Q: The target is a Rieske domain-containing protein from Alosa, possibly just one domain of it: MTTEVNGVCGQAHFVGKRKDLVQAKRSVRTVDGRELIIIYHPDTFYALDLHCYHAGSKLELGDIEEIDKKLCIICPKHKYKITLAEGEGLYRAADPRQEKRIYKWYSKGIKQRVHKVTEDGGDVFVTLSDTTCYIESDYYYTEKGRKDRELVDDNKGIDTSEDDEDC

The starting binder is a nanobody: EVQLVESGGGLVQAGGSLRLSCVASGIDLDIGQVAWYRQPPGNERDWVATILEDETGYADSVKGRFTVSRDNAKNTLYLQMNSLEPEDTATYYCWDSQAEIWGQGTLVTVSS

Modelled complex:
């Protein structure tokens, strides 16, 4: 099935039955050679690049928290806060020009690529986001980026998971 | 693993200088806000200095005496402390807003 959504010109790929994905809450899928995490929380599907934009760690085991009224996944290794809807990196800071430390949430912009999720009957599909504009998580799907995230995994370089080597 | 490791503390005479370092691993210090805090004996941690983007800020008590800087190539935050006074005696901590973590601290003792 091929659909055009949000200016993205690509095929919608089946990623699972709604019932199964809802029960799992989060699932890893490879779509057109790209590893994604599919998240159902609390009543909405999200699809994001699996590998965190910072150093390529998998987001699969990350906590989901509401931060600054936005749902975020927290990178389990590096605690980077990534919004589910937009892929923004959030951080807390206080104005350096003022001695009183009043902390607020800031965005460093879109850092993690998100993908379009659609439903048809009991089936769930993902259409990959257009990569003509660079987003930092894209690095971990290049040849060099895949090698970098393999080296970080366990210092052994023998990771056989659903990493980008299959792309 | 995410870690911040402070070093450079020690015993110094009033009027002297020290340079503290905070080396990060597992995170990138040039993103978000990084800061130095200090905890005097028996007291709460107090903010000392910060970098957010390219902008620095200092607590009034250290302005003109302390300088915070960052070396992105070494992923290291520095605190240059000049004209030290006994009131500067504290354990100095590095803090990172991305991971919301602290280092283990480095002790600075300024003798009168």
């Amino acid at each position: 099935m091929t659909t055009e959504v949000n200016g993205v010109c690509g095929q919608a790929h089946f990623v699972g039955k709604r019932k199964d994905l809802v029960q799992a809450k989060r699932s890893v899928r490879t779509v057109d050679g790209r590893e994604l995490i599919i998240i159902y929380h609390p009543d909405t599907f999200y699809a994001l690049d699996l590998h965190c934009y910072h150093a390529g760690s998998k987001l699969e085991l990350g906590d989901i928290e509401e931060i600054d009224k936005k749902l975020c996944i927290i990178c389990p290794k590096h605690k980077y806060k990534i919004t589910l809807a937009e892929g923004e990196g959030l951080y807390r800071a206080a104005d350096p020009r003022q001695e009183k430390r009043i902390y607020k949430w800031y965005s460093k912009g879109i850092k993690q690529r998100v993908h379009k999720v659609t439903e048809d009957g009991g089936d769930v599909f993902v259409t990959l986001s257009d990569t003509t504009c660079y987003i930092e998580s894209d690095y971990y799907y290049t040849e060099k980026g895949r090698k970098d995230r393999e080296l970080v995994d366990d210092n052994k370089g023998i990771d056989t998971s659903e990493d980008d080597e299959d792309c | 693993e995410v870690q911040l490791v402070e070093s450079g503390g020690g015993l110094v005479q009033a009027g002297g200088s020290l340079r503290l370092s905070c080396v990060a691993s597992g995170i990138d210090l040039d993103i978000g806000q990084v800061a130095w805090y200090r905890q005097p004996p028996g007291n709460e941690r107090d903010w000392v200095a910060t970098i957010l983007e390219d902008e620095t800020g200092y607590a009034d008590s250290v302005k003109g005496r302390f300088t915070v800087s960052r070396d992105n190539a070494k992923n290291t935050l520095y605190l240059q402390m000049n004209s030290l006074e006994p009131e500067d005696t504290a354990t100095y901590y590095c803090w990172d807003s991305q991971a919301e973590i602290w280092g283990q601290g480095t002790l600075v003792t300024v003798s009168s």

How does it sit?

A: Every structure and binding verdict here comes from computation rather than experiment. Numbering is sequential along each chain, not by an antibody scheme. The binder's CDR1 reaches target H78, A93, A94 and K108, CDR2 covers target A93, P96 and R97, and CDR3 meets target Y80, K81, R92, Y103 and K108. The framework also touches target H78, E99, R101 and Y103.

Q: Binder E55 rests on target P96 and forms a salt bridge with R97. Is E55W an upgrade over the start for binding?

A: No, it's a predicted downgrade, with no reliable placement on the target. Losing the charge partner for R97 may be why.

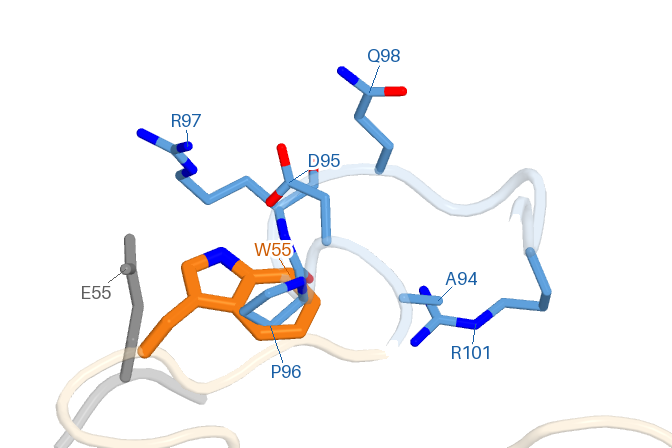
E55W overlaid on the earlier pose near target P96 and R97, with the old side chain gray, the new one orange and target residues blue. These views use one predicted model apiece and draw its polar contacts as dashes; the description keeps to bonds found in a majority of the models.

Q: Binder Q33 touches target A93 and hydrogen-bonds to the A94 backbone. I'm worried Q33V might wreck binding. Should I be?

A: Yes, binding is predicted to worsen, and the pose is uncertain. Valine's short, nonpolar side chain cannot make that hydrogen bond, which probably matters.

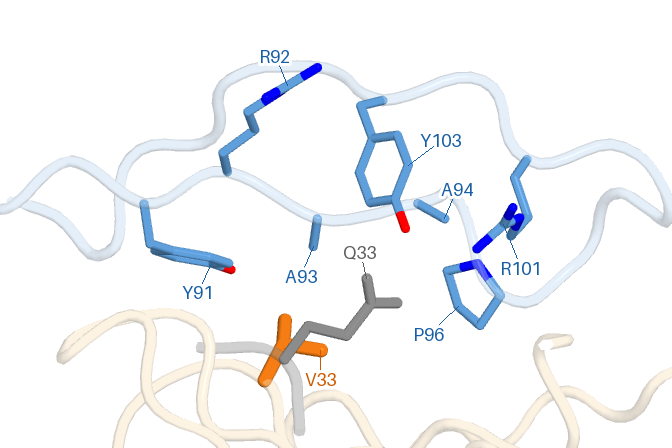
Q33V beside target A93 and A94.

Q: Binder I31 lies against target K108. Claim: the I31E mutant and the running best bind about equally. True or false?

A: False; the mutant is predicted to bind better and becomes the running best. E31 sits near the like charge of target E136, so its contacts don't explain the gain.

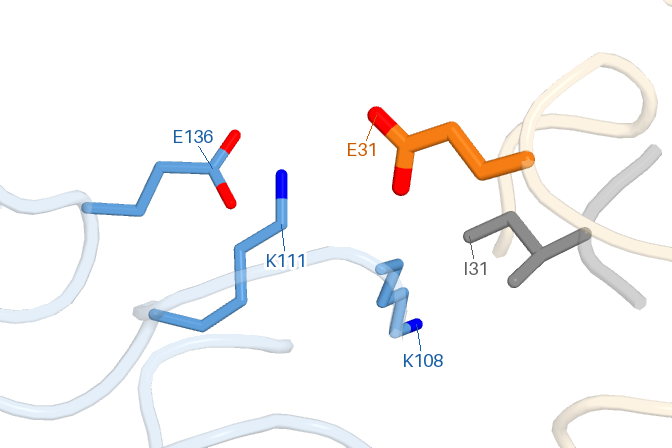
I31E with target K108, K111 and E136.

Q: Binder G32 grazes target Y91, binder G57 grazes target P96, and binder Q98 touches target Y80 and hydrogen-bonds to K108. Is G32L with G57A and Q98D an upgrade?

A: No, it's a large predicted downgrade, without a dependable pose. Replacing the glycines might strain the loops, or aspartate might fit poorly, but the effects can't be separated.

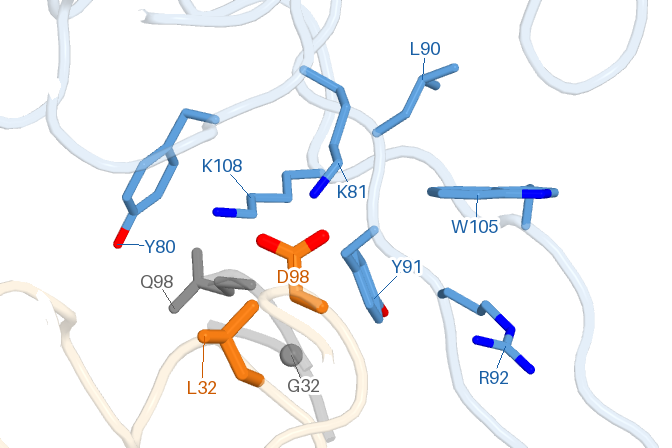
Q98D and G32L near target Y80, Y91 and K108.

Q: Binder S97 hydrogen-bonds to the backbone of target R92. Should I worry about S97G?

A: No, it's expected to enhance binding, and it joins I31E in the running best. G97 bonds to R92 backbone to backbone. Binder D28 gains a backbone hydrogen bond to target Y80, while binder W95 and A99 settle against target R92 and K79, respectively. Removing the side chain plausibly lets the loop sit closer to the target strand.

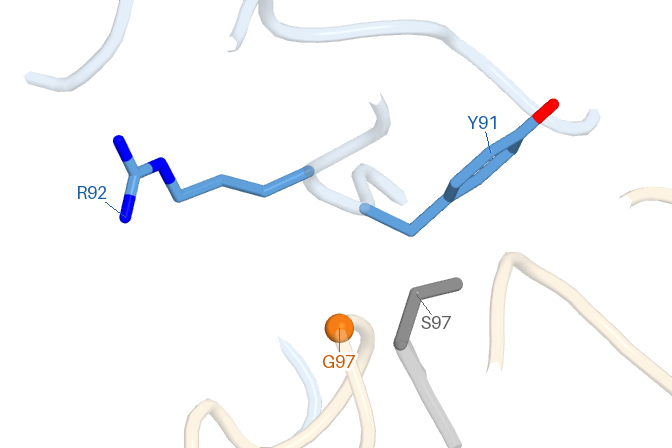
S97G beside target Y91 and R92.

Q: Binder D28 now bonds to target Y80 through its backbone. True or false: the D28E mutant binds about as well as the running best?

A: True, they're predicted to bind about equally, so D28 stays. The bond survives, presumably because it doesn't use the side chain, though binder A99 leaves target K79.

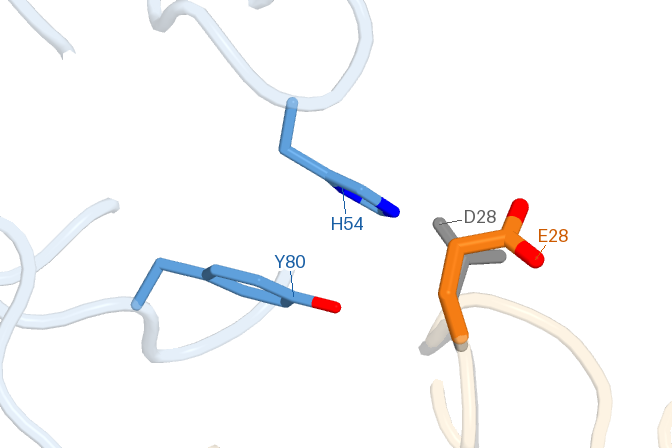
D28E near target H54 and Y80.

Q: Binder Q33 contacts target A93 and A94, binder E55 rests on target P96 near the like-charged D95, and binder G97 bonds to target R92. Is Q33L with E55I and G97W an upgrade?

A: No, it's a steep predicted downgrade, and no convincing complex emerges. Leucine lacks glutamine's hydrogen-bonding group and tryptophan may crowd the strand, but no single mutation can be blamed.

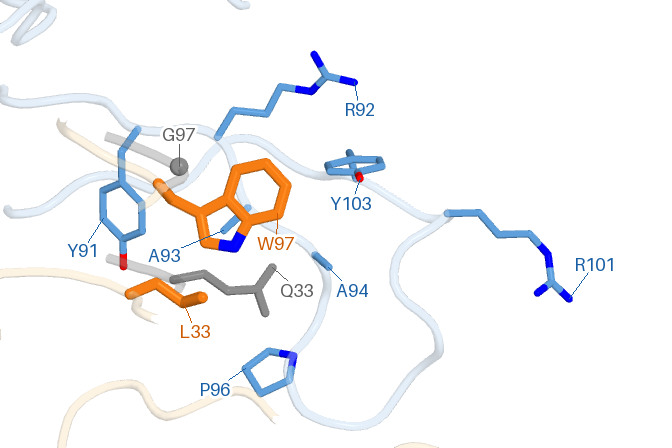
Q33L and G97W with target R92, A93 and A94.

Q: Binder Q33 has those same contacts, binder E53 brushes target Y91, and binder Q98 touches target Y80 and Y91 while bonding to K81 and K108. I'm worried about combining Q33E, E53N and Q98N. Should I be?

A: No, predicted binding improves, and all three enter the running best. E33 keeps its hold on target A93 and A94, adding a salt bridge to R101 and a hydrogen bond to Y103. N53 hydrogen-bonds to target Y91, while N98 leaves that ring but retains both bonds. Binder E31 also pairs with target K111, and binder T50 trades target P96 for a bond to R101. Better polar matching probably helps, though the credit belongs to the set.

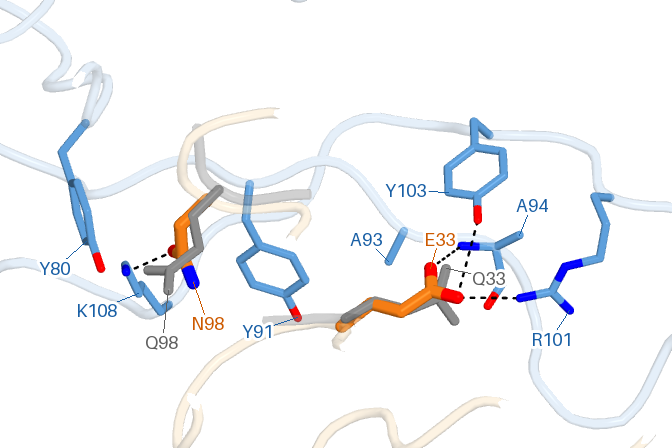
Q33E and Q98N among target Y80, A94, R101, Y103 and K108.

Q: Binder L52 nestles against target Y91, A93 and P96. Claim: L52Y leaves binding about the same. True or false?

A: False; the mutant is predicted to bind far worse. Y52 adds a hydrogen bond to target Y91 and touches D95, but binder E31 loses its salt bridge and binder E33 its bond to target Y103. The larger ring may push the interface out of alignment.

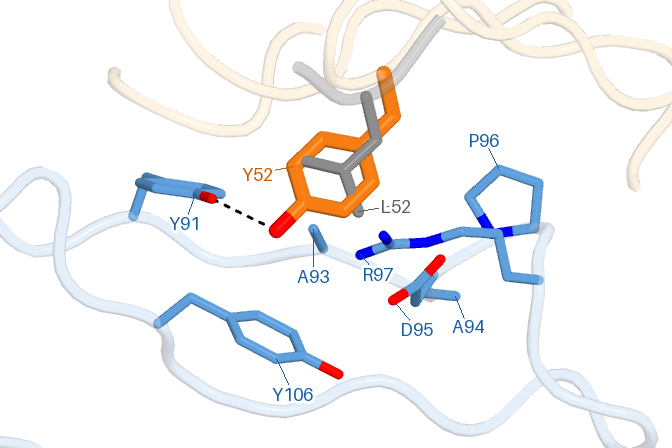
L52Y against target Y91, A93, D95 and P96.

Q: Binder E31 touches target K108 and pairs with K111, close to E136. Is E31L an upgrade?

A: No, it's a predicted downgrade. Leucine still touches K108 but loses the salt bridge. Since isoleucine also trails glutamate here, these lysines seem to favor an acidic partner.

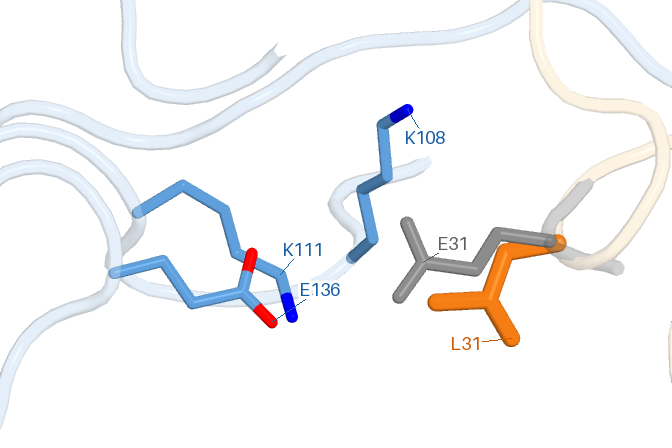
E31L with target K108, K111 and E136.

Q: Binder G26 skims target H54, H78 and Y80, binder G57 skims target P96, and binder G97 bonds to target R92. Should I fear that G26M with G57L and G97Y wrecks binding?

A: Yes, binding is predicted to worsen sharply, with no trustworthy pose. Bulk at binder position 97 is again a suspect, although all three glycines change together.

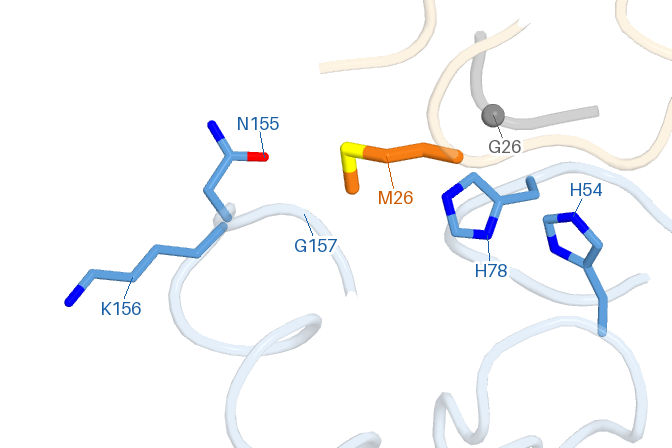
G26M near target H54 and H78.

Q: Binder I27 leans on target Y80, binder G32 grazes target Y91, and binder N98 touches target Y80 and bonds to K81 and K108. True or false: a mutant with I27F, G32H and N98G matches the running best?

A: False; its predicted binding is far worse. F27 shifts to target H54, and G98 loses both bonds. H32 picks up target Y80, Y91 and K108, but binder D28 and E33 lose their bonds to target Y80 and Y103, respectively. The new contacts apparently can't replace the old network.

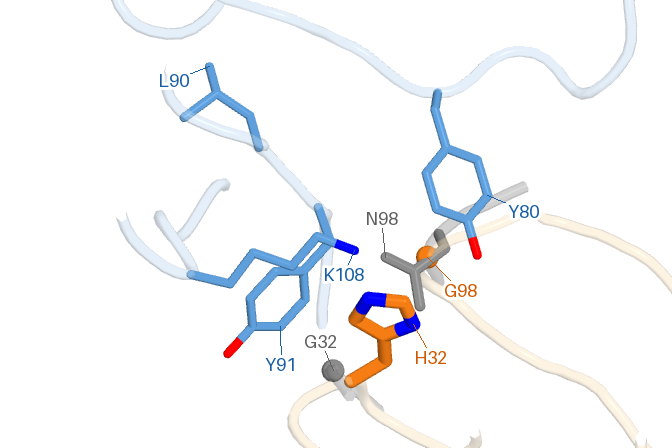
N98G and G32H with target Y80, Y91 and K108.

Q: What about changing only binder I27, which leans on target Y80? Is I27K an upgrade?

A: No, it's a large predicted downgrade. K27 reaches target Y53 and H54 and forms a salt bridge with E136, but leaves Y80. The same bonds from binder D28 and E33 disappear, suggesting that isoleucine helps hold CDR1 in place.

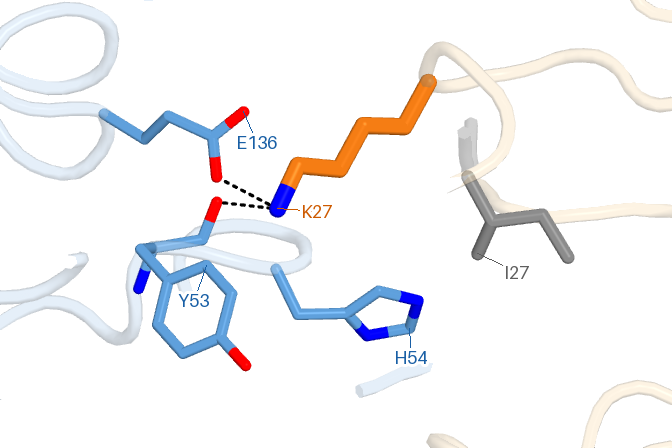
I27K near target Y53, H54 and E136, with the old binder overlaid on the new pose.

Q: Binder I27 rests on target Y80, binder G57 brushes target P96, and binder A99 brushes target H78, K79 and K81. Should I worry about I27N with G57A and A99L?

A: Yes, predicted binding falls steeply, and the binder finds no clear placement. Losing isoleucine would fit the other results at position 27, but either accompanying mutation could contribute.

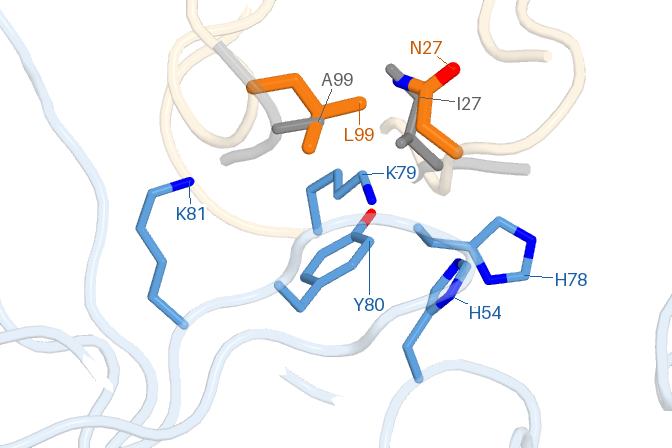
A99L and I27N near target H78, K79, Y80 and K81.

Q: Binder G57 only just reaches target P96. Claim: G57Y alone makes little difference to binding. True or false?

A: False; the mutant is predicted to bind worse. Y57 lies against P96, while binder E55 loses both that contact and its salt bridge to target R97. The ring probably displaces a useful neighbor.

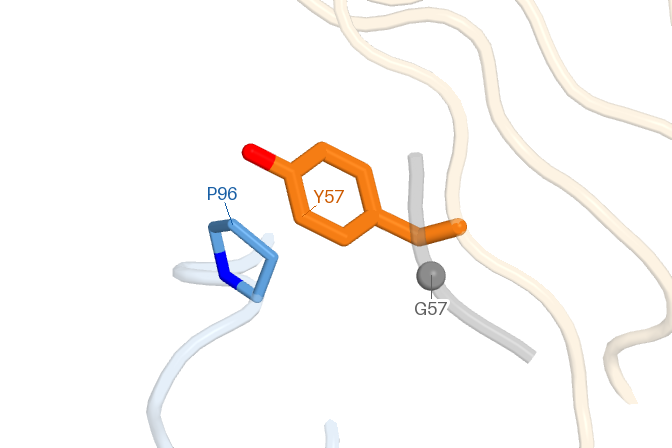
G57Y beside target P96.

Q: Binder T56 also makes only glancing contact with target P96. Is T56Q an upgrade?

A: No, it's a predicted sideways move, so T56 stays. Glutamine hardly reaches P96 either, which likely explains the tolerance.

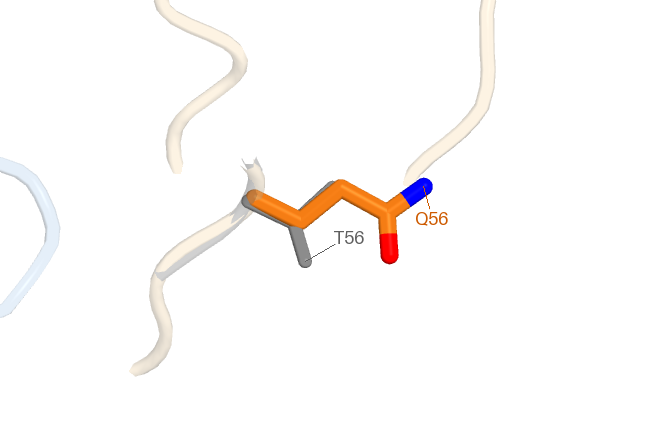
T56Q, with no target residue close enough to draw.

Q: Binder W95 presses against target R92 and Y103. I'm worried W95Q might wreck binding. Should I be?

A: Yes, binding is predicted to worsen greatly, with no credible pose. Glutamine probably can't replace the broad aromatic surface that suits arginine and tyrosine.

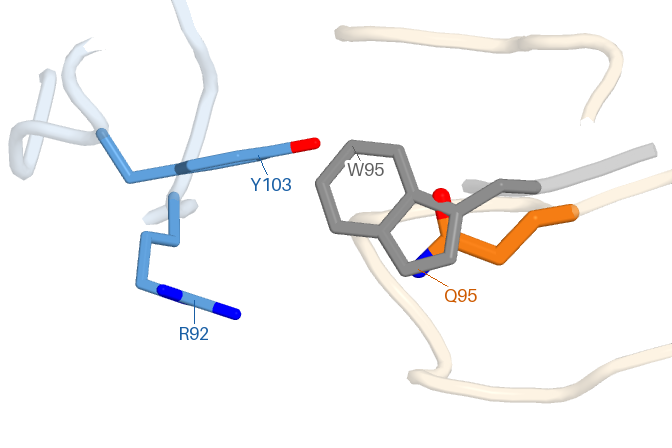
W95Q beside target R92 and Y103.

Q: Which design comes out best overall?

A: The one carrying I31E, Q33E, E53N, S97G and Q98N: EVQLVESGGGLVQAGGSLRLSCVASGIDLDEGEVAWYRQPPGNERDWVATILNDETGYADSVKGRFTVSRDNAKNTLYLQMNSLEPEDTATYYCWDGNAEIWGQGTLVTVSS

It is predicted to bind far better than the start, with moderate confidence in the modelled interface.

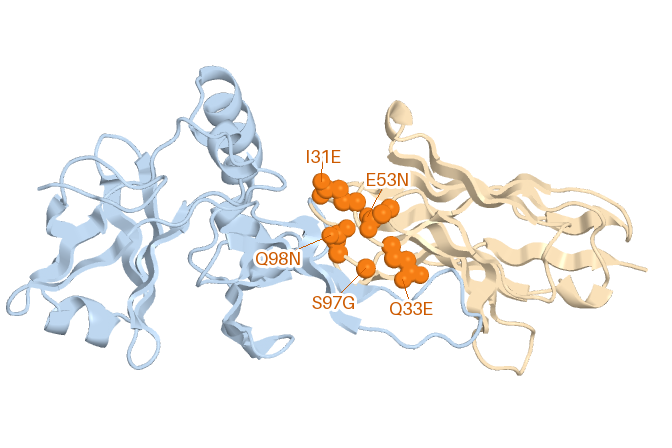
The final complex, with the target pale blue, the binder pale orange and side chains that differ from the start as orange spheres.

Q: So what does this target want from a binder?

A: The predictions favor acidic residues facing its basic ones: binder E31 at target K111, binder E33 at target R101 and binder E55 at target R97. Binder N53 and N98 supply hydrogen bonds to target Y91 and K108, though their benefit and that of E33 are seen only together.

For packing, the predictions favor aliphatic binder I27 on target Y80, binder L52 among target Y91, A93 and P96, and aromatic binder W95 on target R92 and Y103. Glycine suits binder position 97, where the backbones meet, while positions 28 and 56 tolerate the polar swaps tried.

They disfavor tyrosine at binder positions 52 and 57, hydrophobic replacements at 31, 33 and 55, and polar replacements at 27 and 95. Here, a new contact tends to lower predicted binding when it costs existing hydrogen bonds or salt bridges.